# A minibinder's helix and tail on a NUDIX hydrolase

The surface that this binder covered on its target, a NUDIX hydrolase from Actinomycetes, had two chemically different parts. One was a patch of helix and loops crowded with glutamates and arginines. The other was a stretch of sheet and a neighbouring helix, where hydrophobic side chains lay among polar ones.

Target sequence: MSHSAAVDREQMRSHSNGQDWLVSWHPGADEPAGTPHGAAGVCVSGAGQLVLISEDGRHWGFPGGRPESGESAEDTLRREVREEACATVISARLLGFARGECVAGRQRGVVLVRSFWRAEVEVRDWEPRFEIRHRRIVPAAEAKQHISELDETATRITYRALAEAGLG

Starting binder sequence: NPFEKLYADLNAEVQKIVDNPDSTEEDVEAAVAKYAAKFDELSKDLSDDDRKKYKKFFMAFARHGKKLMRRFLRLTGKSDEPMALLR

The predicted pose of the binder on its target:
Amino acid sequence: MSHSAAVDREQMRSHSNGQDWLVSWHPGADEPAGTPHGAAGVCVSGAGQLVLISEDGRHWGFPGGRPESGESAEDTLRREVREEACATVISARLLGFARGECVAGRQRGVVLVRSFWRAEVEVRDWEPRFEIRHRRIVPAAEAKQHISELDETATRITYRALAEAGLG
Amino acid sequence: NPFEKLYADLNAEVQKIVDNPDSTEEDVEAAVAKYAAKFDELSKDLSDDDRKKYKKFFMAFARHGKKLMRRFLRLTGKSDEPMALLR
Repeated sequence: MSHSAAVDREQMRSHSNGQDWLVSWHPGADEPAGTPHGAAGVCVSGAGQLVLISEDGRHWGFPGGRPESGESAEDTLRREVREEACATVISARLLGFARGECVAGRQRGVVLVRSFWRAEVEVRDWEPRFEIRHRRIVPAAEAKQHISELDETATRITYRALAEAGLG
Repeated sequence: NPFEKLYADLNAEVQKIVDNPDSTEEDVEAAVAKYAAKFDELSKDLSDDDRKKYKKFFMAFARHGKKLMRRFLRLTGKSDEPMALLR
């Protein structure tokens, strides 16, 4: 069994650079097999506000990124939220994982796993120093209408994380 | 702040690279290396307190370079990773 059938209730496809990926959402604390590939945060501030970021002002999603050497997933989350959203994580709760398996192309057989967290944050002054040029703070009840990733699979994973966080 | 200008200038240079259909990963690497060198030059005579502050910025700058490469790869269709895992 090349995929985990127990957690692949919804498999989504993504294609990039001649490679095909099967992506699945794994809710809860049971990390699926694969190489840890960082963390992303559903960042909630005060009175039900959600913090979103964008590289281009058109596609909006969660702060997140790859781990640096020696980082736990929560360490990665805290650093990426600080850097990309100019926000400080006060507390965090694991929501689940996105698992991607490359099934065609030069990375065939590679499996990557990214953790997703609900993070209660304090928002700081906006000082964009990185490739993330835009921040938006929206009512969490309107989250889905503000989220738009470059990739449809990324959008669907974002929606699953929102639902697991109780926001969608 | 002269370090913030370096971030802005690098961002602008990488955007020009993205907009040029003939561009390559090597072009991004060269731009990042050039601005890393400028960052080092600006940091040479800092006080101990300022040096700690700018060391943190330098580590963040190196990470920024890696993120700009991934952005280039995403925007030019050359990313080896699924988009769901890039955020």

The 87-residue binder laid its third helix across the charged patch and ran its C-terminal tail along the sheet. All structures and binding outcomes described here came from computation, and none was measured. Each variant was made from and compared with the best design so far, called the reference.

## The tail and the third helix

L86A shortened the binder's penultimate residue, and the variant outperformed the starting design in silico. Leucine had only grazed target Arg114, and alanine did the same. The differences lay elsewhere: binder Pro82 reached target Val23, and the tail gained hydrogen bonds to target His37 and Phe62, although some contacts disappeared, including the salt bridge from binder Arg71 to target Glu55. Removing a bulky, little-used side chain may have let the tail settle differently. This variant became the reference.

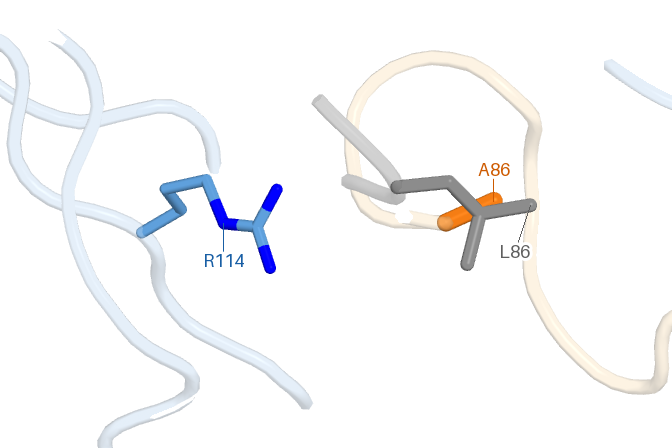
L86A beside target Arg114, with the old side chain in gray, the new one in orange and the target in blue. Only one of the repeated predictions is pictured each time, with dashes for its possible hydrogen bonds; the description keeps to bonds found in a majority of the models.

Earlier in the tail, D80L was predicted to be tolerated, with no clear gain or loss. Aspartate had hydrogen-bonded to target Asn17 and Gln19 and paired with Arg106. Leucine gave up those bonds but rested against Asn17 and Gln19, while its backbone kept a hydrogen bond to target Gln107 and added one to Trp21. The new contacts perhaps offset the lost ones. The reference kept Asp80.

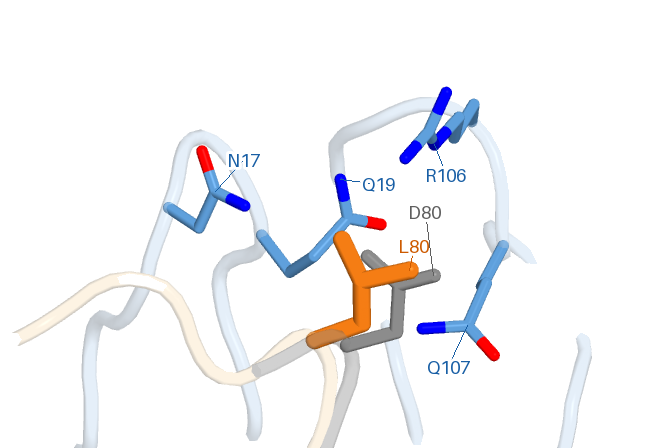
D80L among target Asn17, Gln19, Arg106 and Gln107.

R63Y, in the third helix, left the modelled interaction about as strong as before. Arginine had formed a salt bridge with target Glu83 and lain against Glu68 and the like-charged Arg79. Tyrosine stayed against Glu68 and hydrogen-bonded to Glu83. The binder's first helix gained contacts with target Phe130 and Arg133 but lost a salt bridge to Arg129, and the tail lost contacts with Val23 and His37. The replacement was not carried forward.

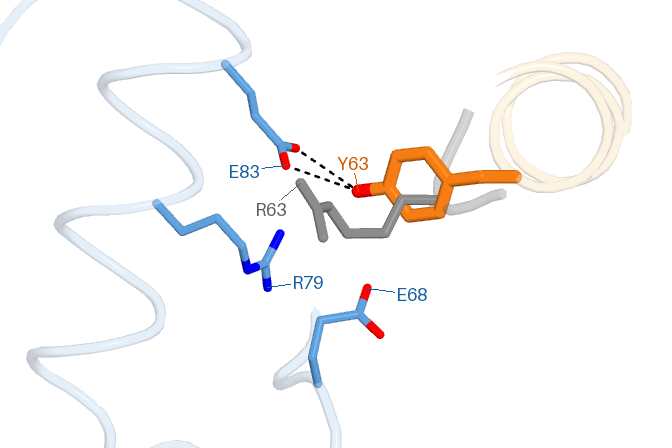
R63Y with target Glu68, Arg79 and Glu83.

With M83P in the tail, the variant was expected to bind about as well as the reference. Proline touched the same target residues as methionine, Leu150 and Asp151, suggesting that a compact nonpolar ring could do the work of the longer side chain. Met83 stayed.

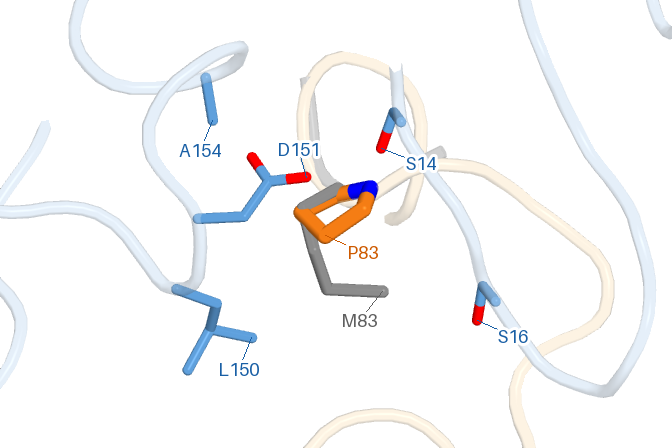
M83P near target Ser14, Ser16, Leu150, Asp151 and Ala154.

M69Q, in the third helix, made no appreciable difference in silico. Neither methionine nor glutamine held a lasting contact with the target, which probably explained the indifference to polarity here. The reference was unchanged.

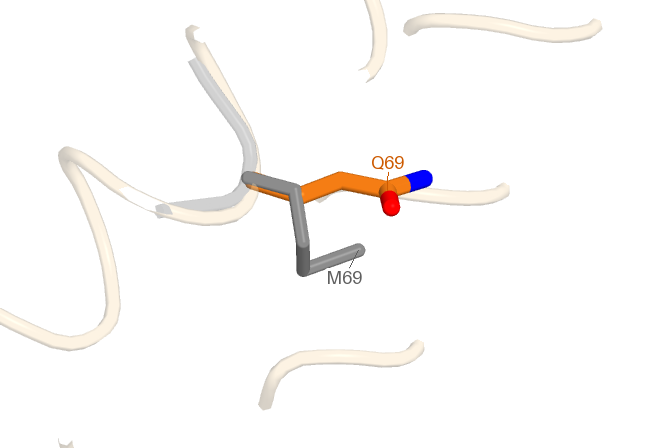
M69Q, with no target residue close enough to be drawn.

The tail replacement A84R was predicted to be damaging. Alanine had fitted against Ala154 and Ile157 on a target helix. Arginine only brushed target Glu149, Leu150 and Ala154, and the adjacent binder Leu85 lost its contact with target Leu112. A long, charged side chain was probably ill suited to this small hydrophobic site, and Ala84 was retained.

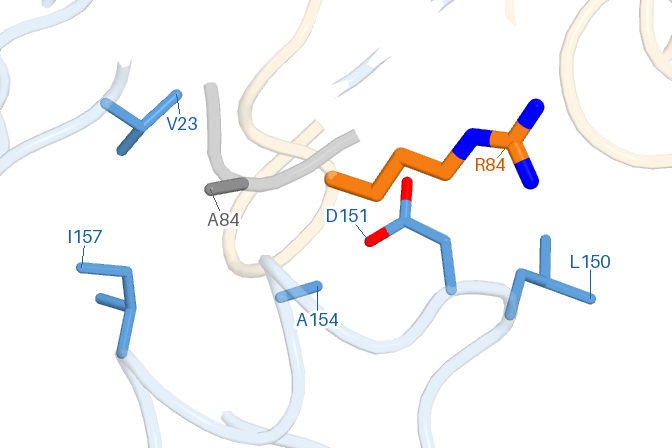
A84R with target Val23, Leu150, Asp151, Ala154 and Ile157.

## The target loops bearing Glu55 and Arg129

R71L, in the third helix, performed on a par with the reference in silico. Arginine had lain against target Glu55 and Glu131 without forming a salt bridge in this reference, so there may have been little charge pairing to lose. Leucine kept the Glu55 contact. Elsewhere, binder Arg87 gained a salt bridge to target Glu149, and binder Glu4 lost one to target Arg129. Arg71 remained.

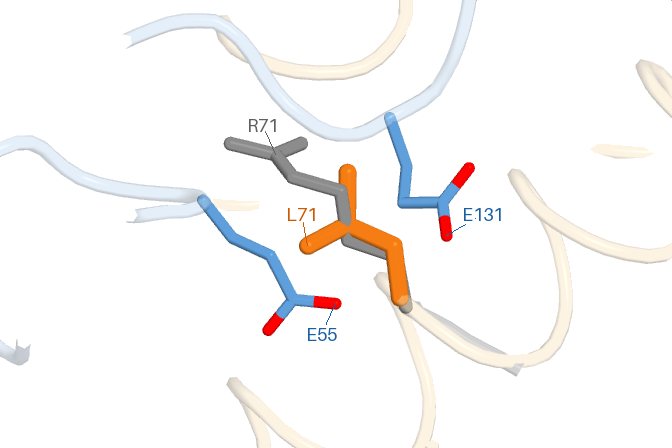
R71L beside target Glu55 and Glu131.

F57E put an acid earlier in the same helix, and the modelled interaction got stronger. Phenylalanine had made only glancing contact with target Arg129, whereas glutamate formed a salt bridge with it. Binder His64 also regained contact with target Glu131, although binder Leu85 lost its backbone hydrogen bond to target His37. A complementary charge apparently served better than a loosely placed ring. F57E joined L86A in the reference.

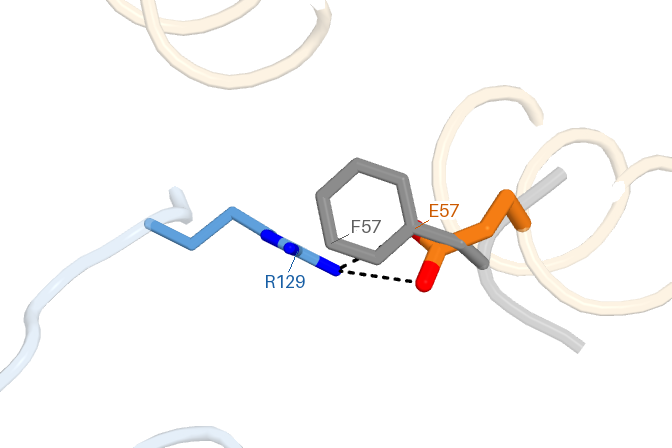
F57E next to target Arg129.

The variant carrying N11D, in the first helix, was predicted to bind more weakly. Asparagine had skimmed target Arg129, Phe130 and Arg133. Aspartate made a salt bridge with Arg133, and hydrogen bonds appeared elsewhere, so the contacts did not explain the decline. The reference kept Asn11.

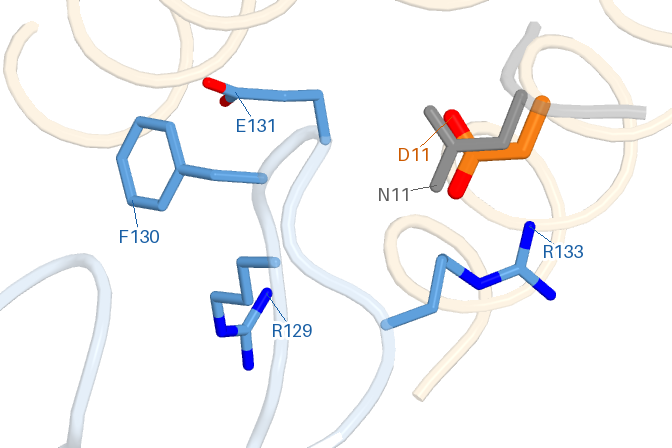
N11D with target Arg129, Phe130, Glu131 and Arg133.

## The sheet around target Trp21

P82Q, in the middle of the tail, underperformed the reference by a wide margin in silico. The proline ring had sat against target Trp21 and Val23, but glutamine offered only a backbone hydrogen bond to Trp21. Binder Ser79 also lost its hydrogen bond to target Ser16, and binder Leu68 parted from target Glu131. A flexible polar residue probably supplied neither the hydrophobic fit nor the backbone restraint of proline. The variant was dropped.

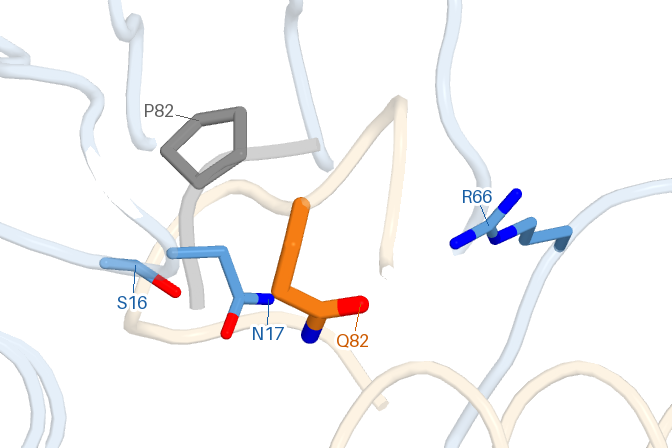
P82Q, with the old binder laid onto the new pose, near target Ser16, Asn17 and Arg66.

With P82F at the same position, the modelled interaction became far weaker. Phenylalanine kept the contacts with target Trp21 and Val23 and extended to Gly100 and Leu112, but its neighbours rearranged. Binder Glu81 lost its hydrogen bond to target His37, and binder Met83 moved from target Leu150 to Ser16. Taken with the glutamine result, this suggested that hydrophobicity alone was insufficient and that proline's size or rigidity kept the tail in register. Pro82 stayed.

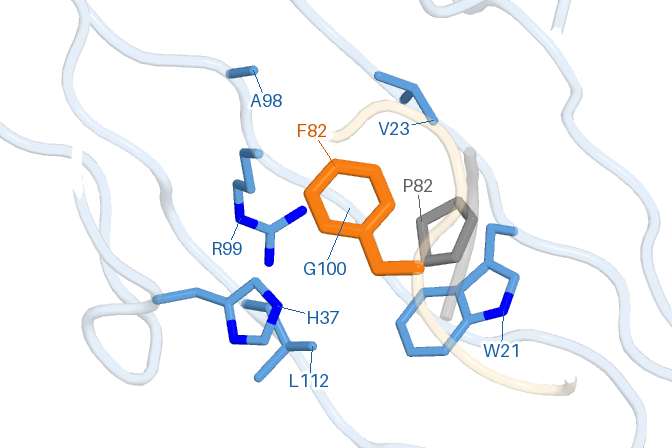
P82F among target residues including Trp21, Val23, His37, Gly100 and Leu112.

## The charged patch and target Phe130

R70K, a conservative replacement in the third helix, gave what was expected to be a weaker binder. Both arginine and lysine lay against target Arg66 despite the like charge, so the contacts offered no clear explanation. Arginines can stack their flat guanidinium groups, which lysine cannot imitate, but that remained a conjecture here. Arg70 was kept.

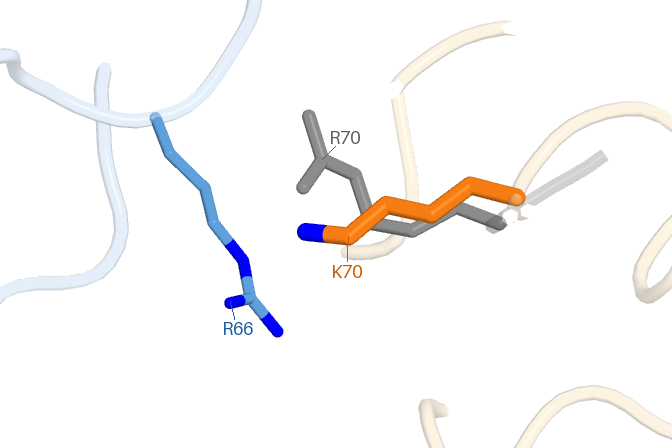
R70K beside target Arg66.

K67T, one helical turn earlier, was predicted to be severely damaging. Lysine had formed salt bridges with Glu80, Glu83 and Glu84 on a target helix. Threonine kept a contact with target Glu131 and hydrogen-bonded to it, but the salt bridges vanished, and binder Arg63 lost touch with target Glu68. The acidic cluster most likely needed both the reach and the positive charge of lysine, which stayed in the reference.

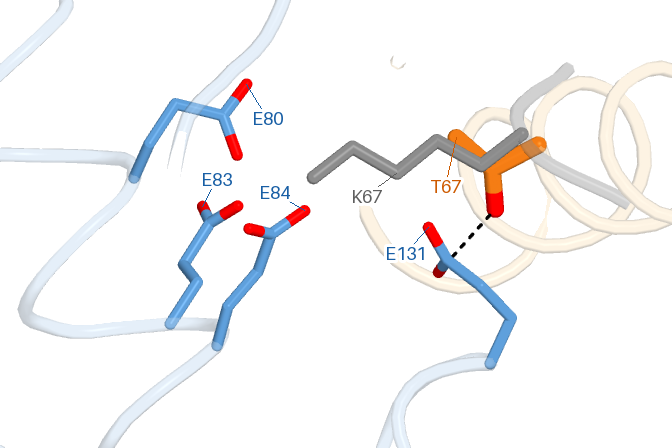
K67T with target Glu80, Glu83, Glu84 and Glu131.

R63Y, now made in the reference containing F57E, underperformed in silico. Tyrosine exchanged arginine's salt bridge to target Glu83 for hydrogen bonds with Glu68, Arg79 and Glu83, and also touched Phe130. Binder His64, however, lost its close contact with target Glu131. That contact had been absent from the earlier reference in which R63Y was neutral, so there may have been more to lose this time. Arg63 was retained.

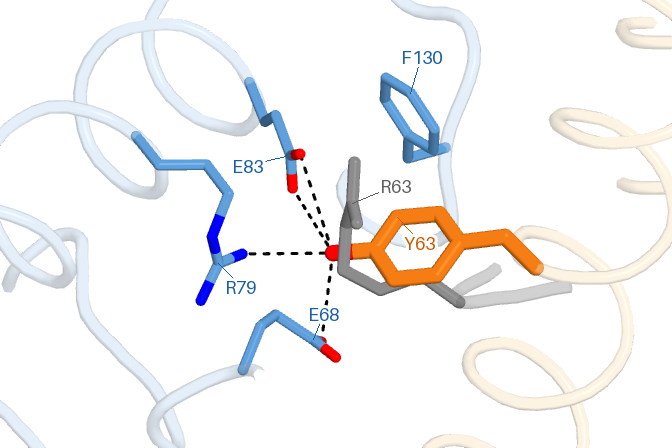
R63Y with target Glu68, Arg79, Glu83 and Phe130.

The variant with F61H, also in the third helix, was predicted to bind far more tightly. Phenylalanine had made no persistent target contact, whereas histidine settled against target Phe130. Binder His64 gained a hydrogen bond to target Glu131, and Glu25 in the binder's second helix formed a salt bridge with target Arg66. Binder Lys67 was no longer close to the like-charged target Arg79, while binder Glu4 and Tyr7 let go of target Arg129. Such scattered changes suggested that the smaller, more polar ring allowed the helices to reseat. The replacement was kept.

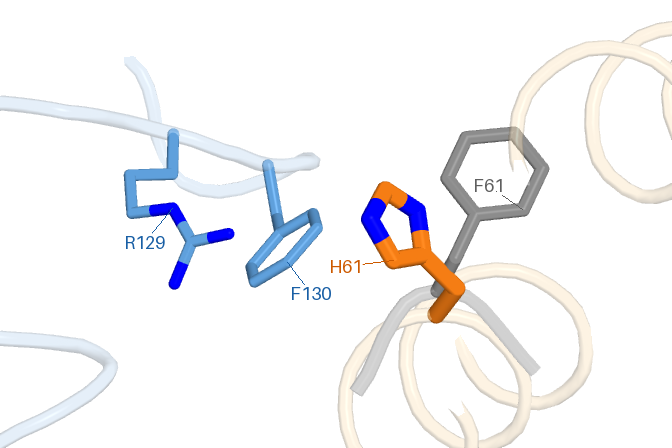
F61H near target Arg129 and Phe130.

## The whole interface

The best design of the series combined F57E, F61H and L86A. It far outperformed the starting design in silico, and its interface was predicted with confidence.

Final binder sequence: NPFEKLYADLNAEVQKIVDNPDSTEEDVEAAVAKYAAKFDELSKDLSDDDRKKYKKEFMAHARHGKKLMRRFLRLTGKSDEPMALAR

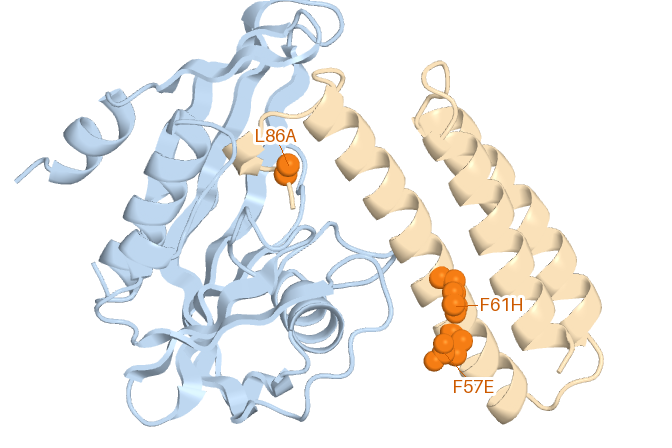
The final complex, with the target in pale blue, the binder in pale orange and the side chains that differ from the start as orange spheres.

Along the binder's third helix, the predictions favored a long, positive side chain at position 67 facing the target's glutamate cluster, an acid at 57 opposite target Arg129, and histidine at 61 against target Phe130. Arginine was preferred to lysine at 70 and was safer than tyrosine at 63. Binder His64 and Arg74 also held interface contacts, though neither was varied.

In the tail, the predictions favored compact residues: proline at 82 against target Trp21 and Val23, alanine at 84 against target Ala154 and Ile157, and alanine over leucine at 86. Binder positions 69, 71, 80 and 83 each tolerated the one alternative tried. The changes to avoid were a short neutral residue at 67, a flexible polar or large aromatic one at 82, a long charged one at 84, and aspartate at 11, where even an added salt bridge came with weaker predicted binding.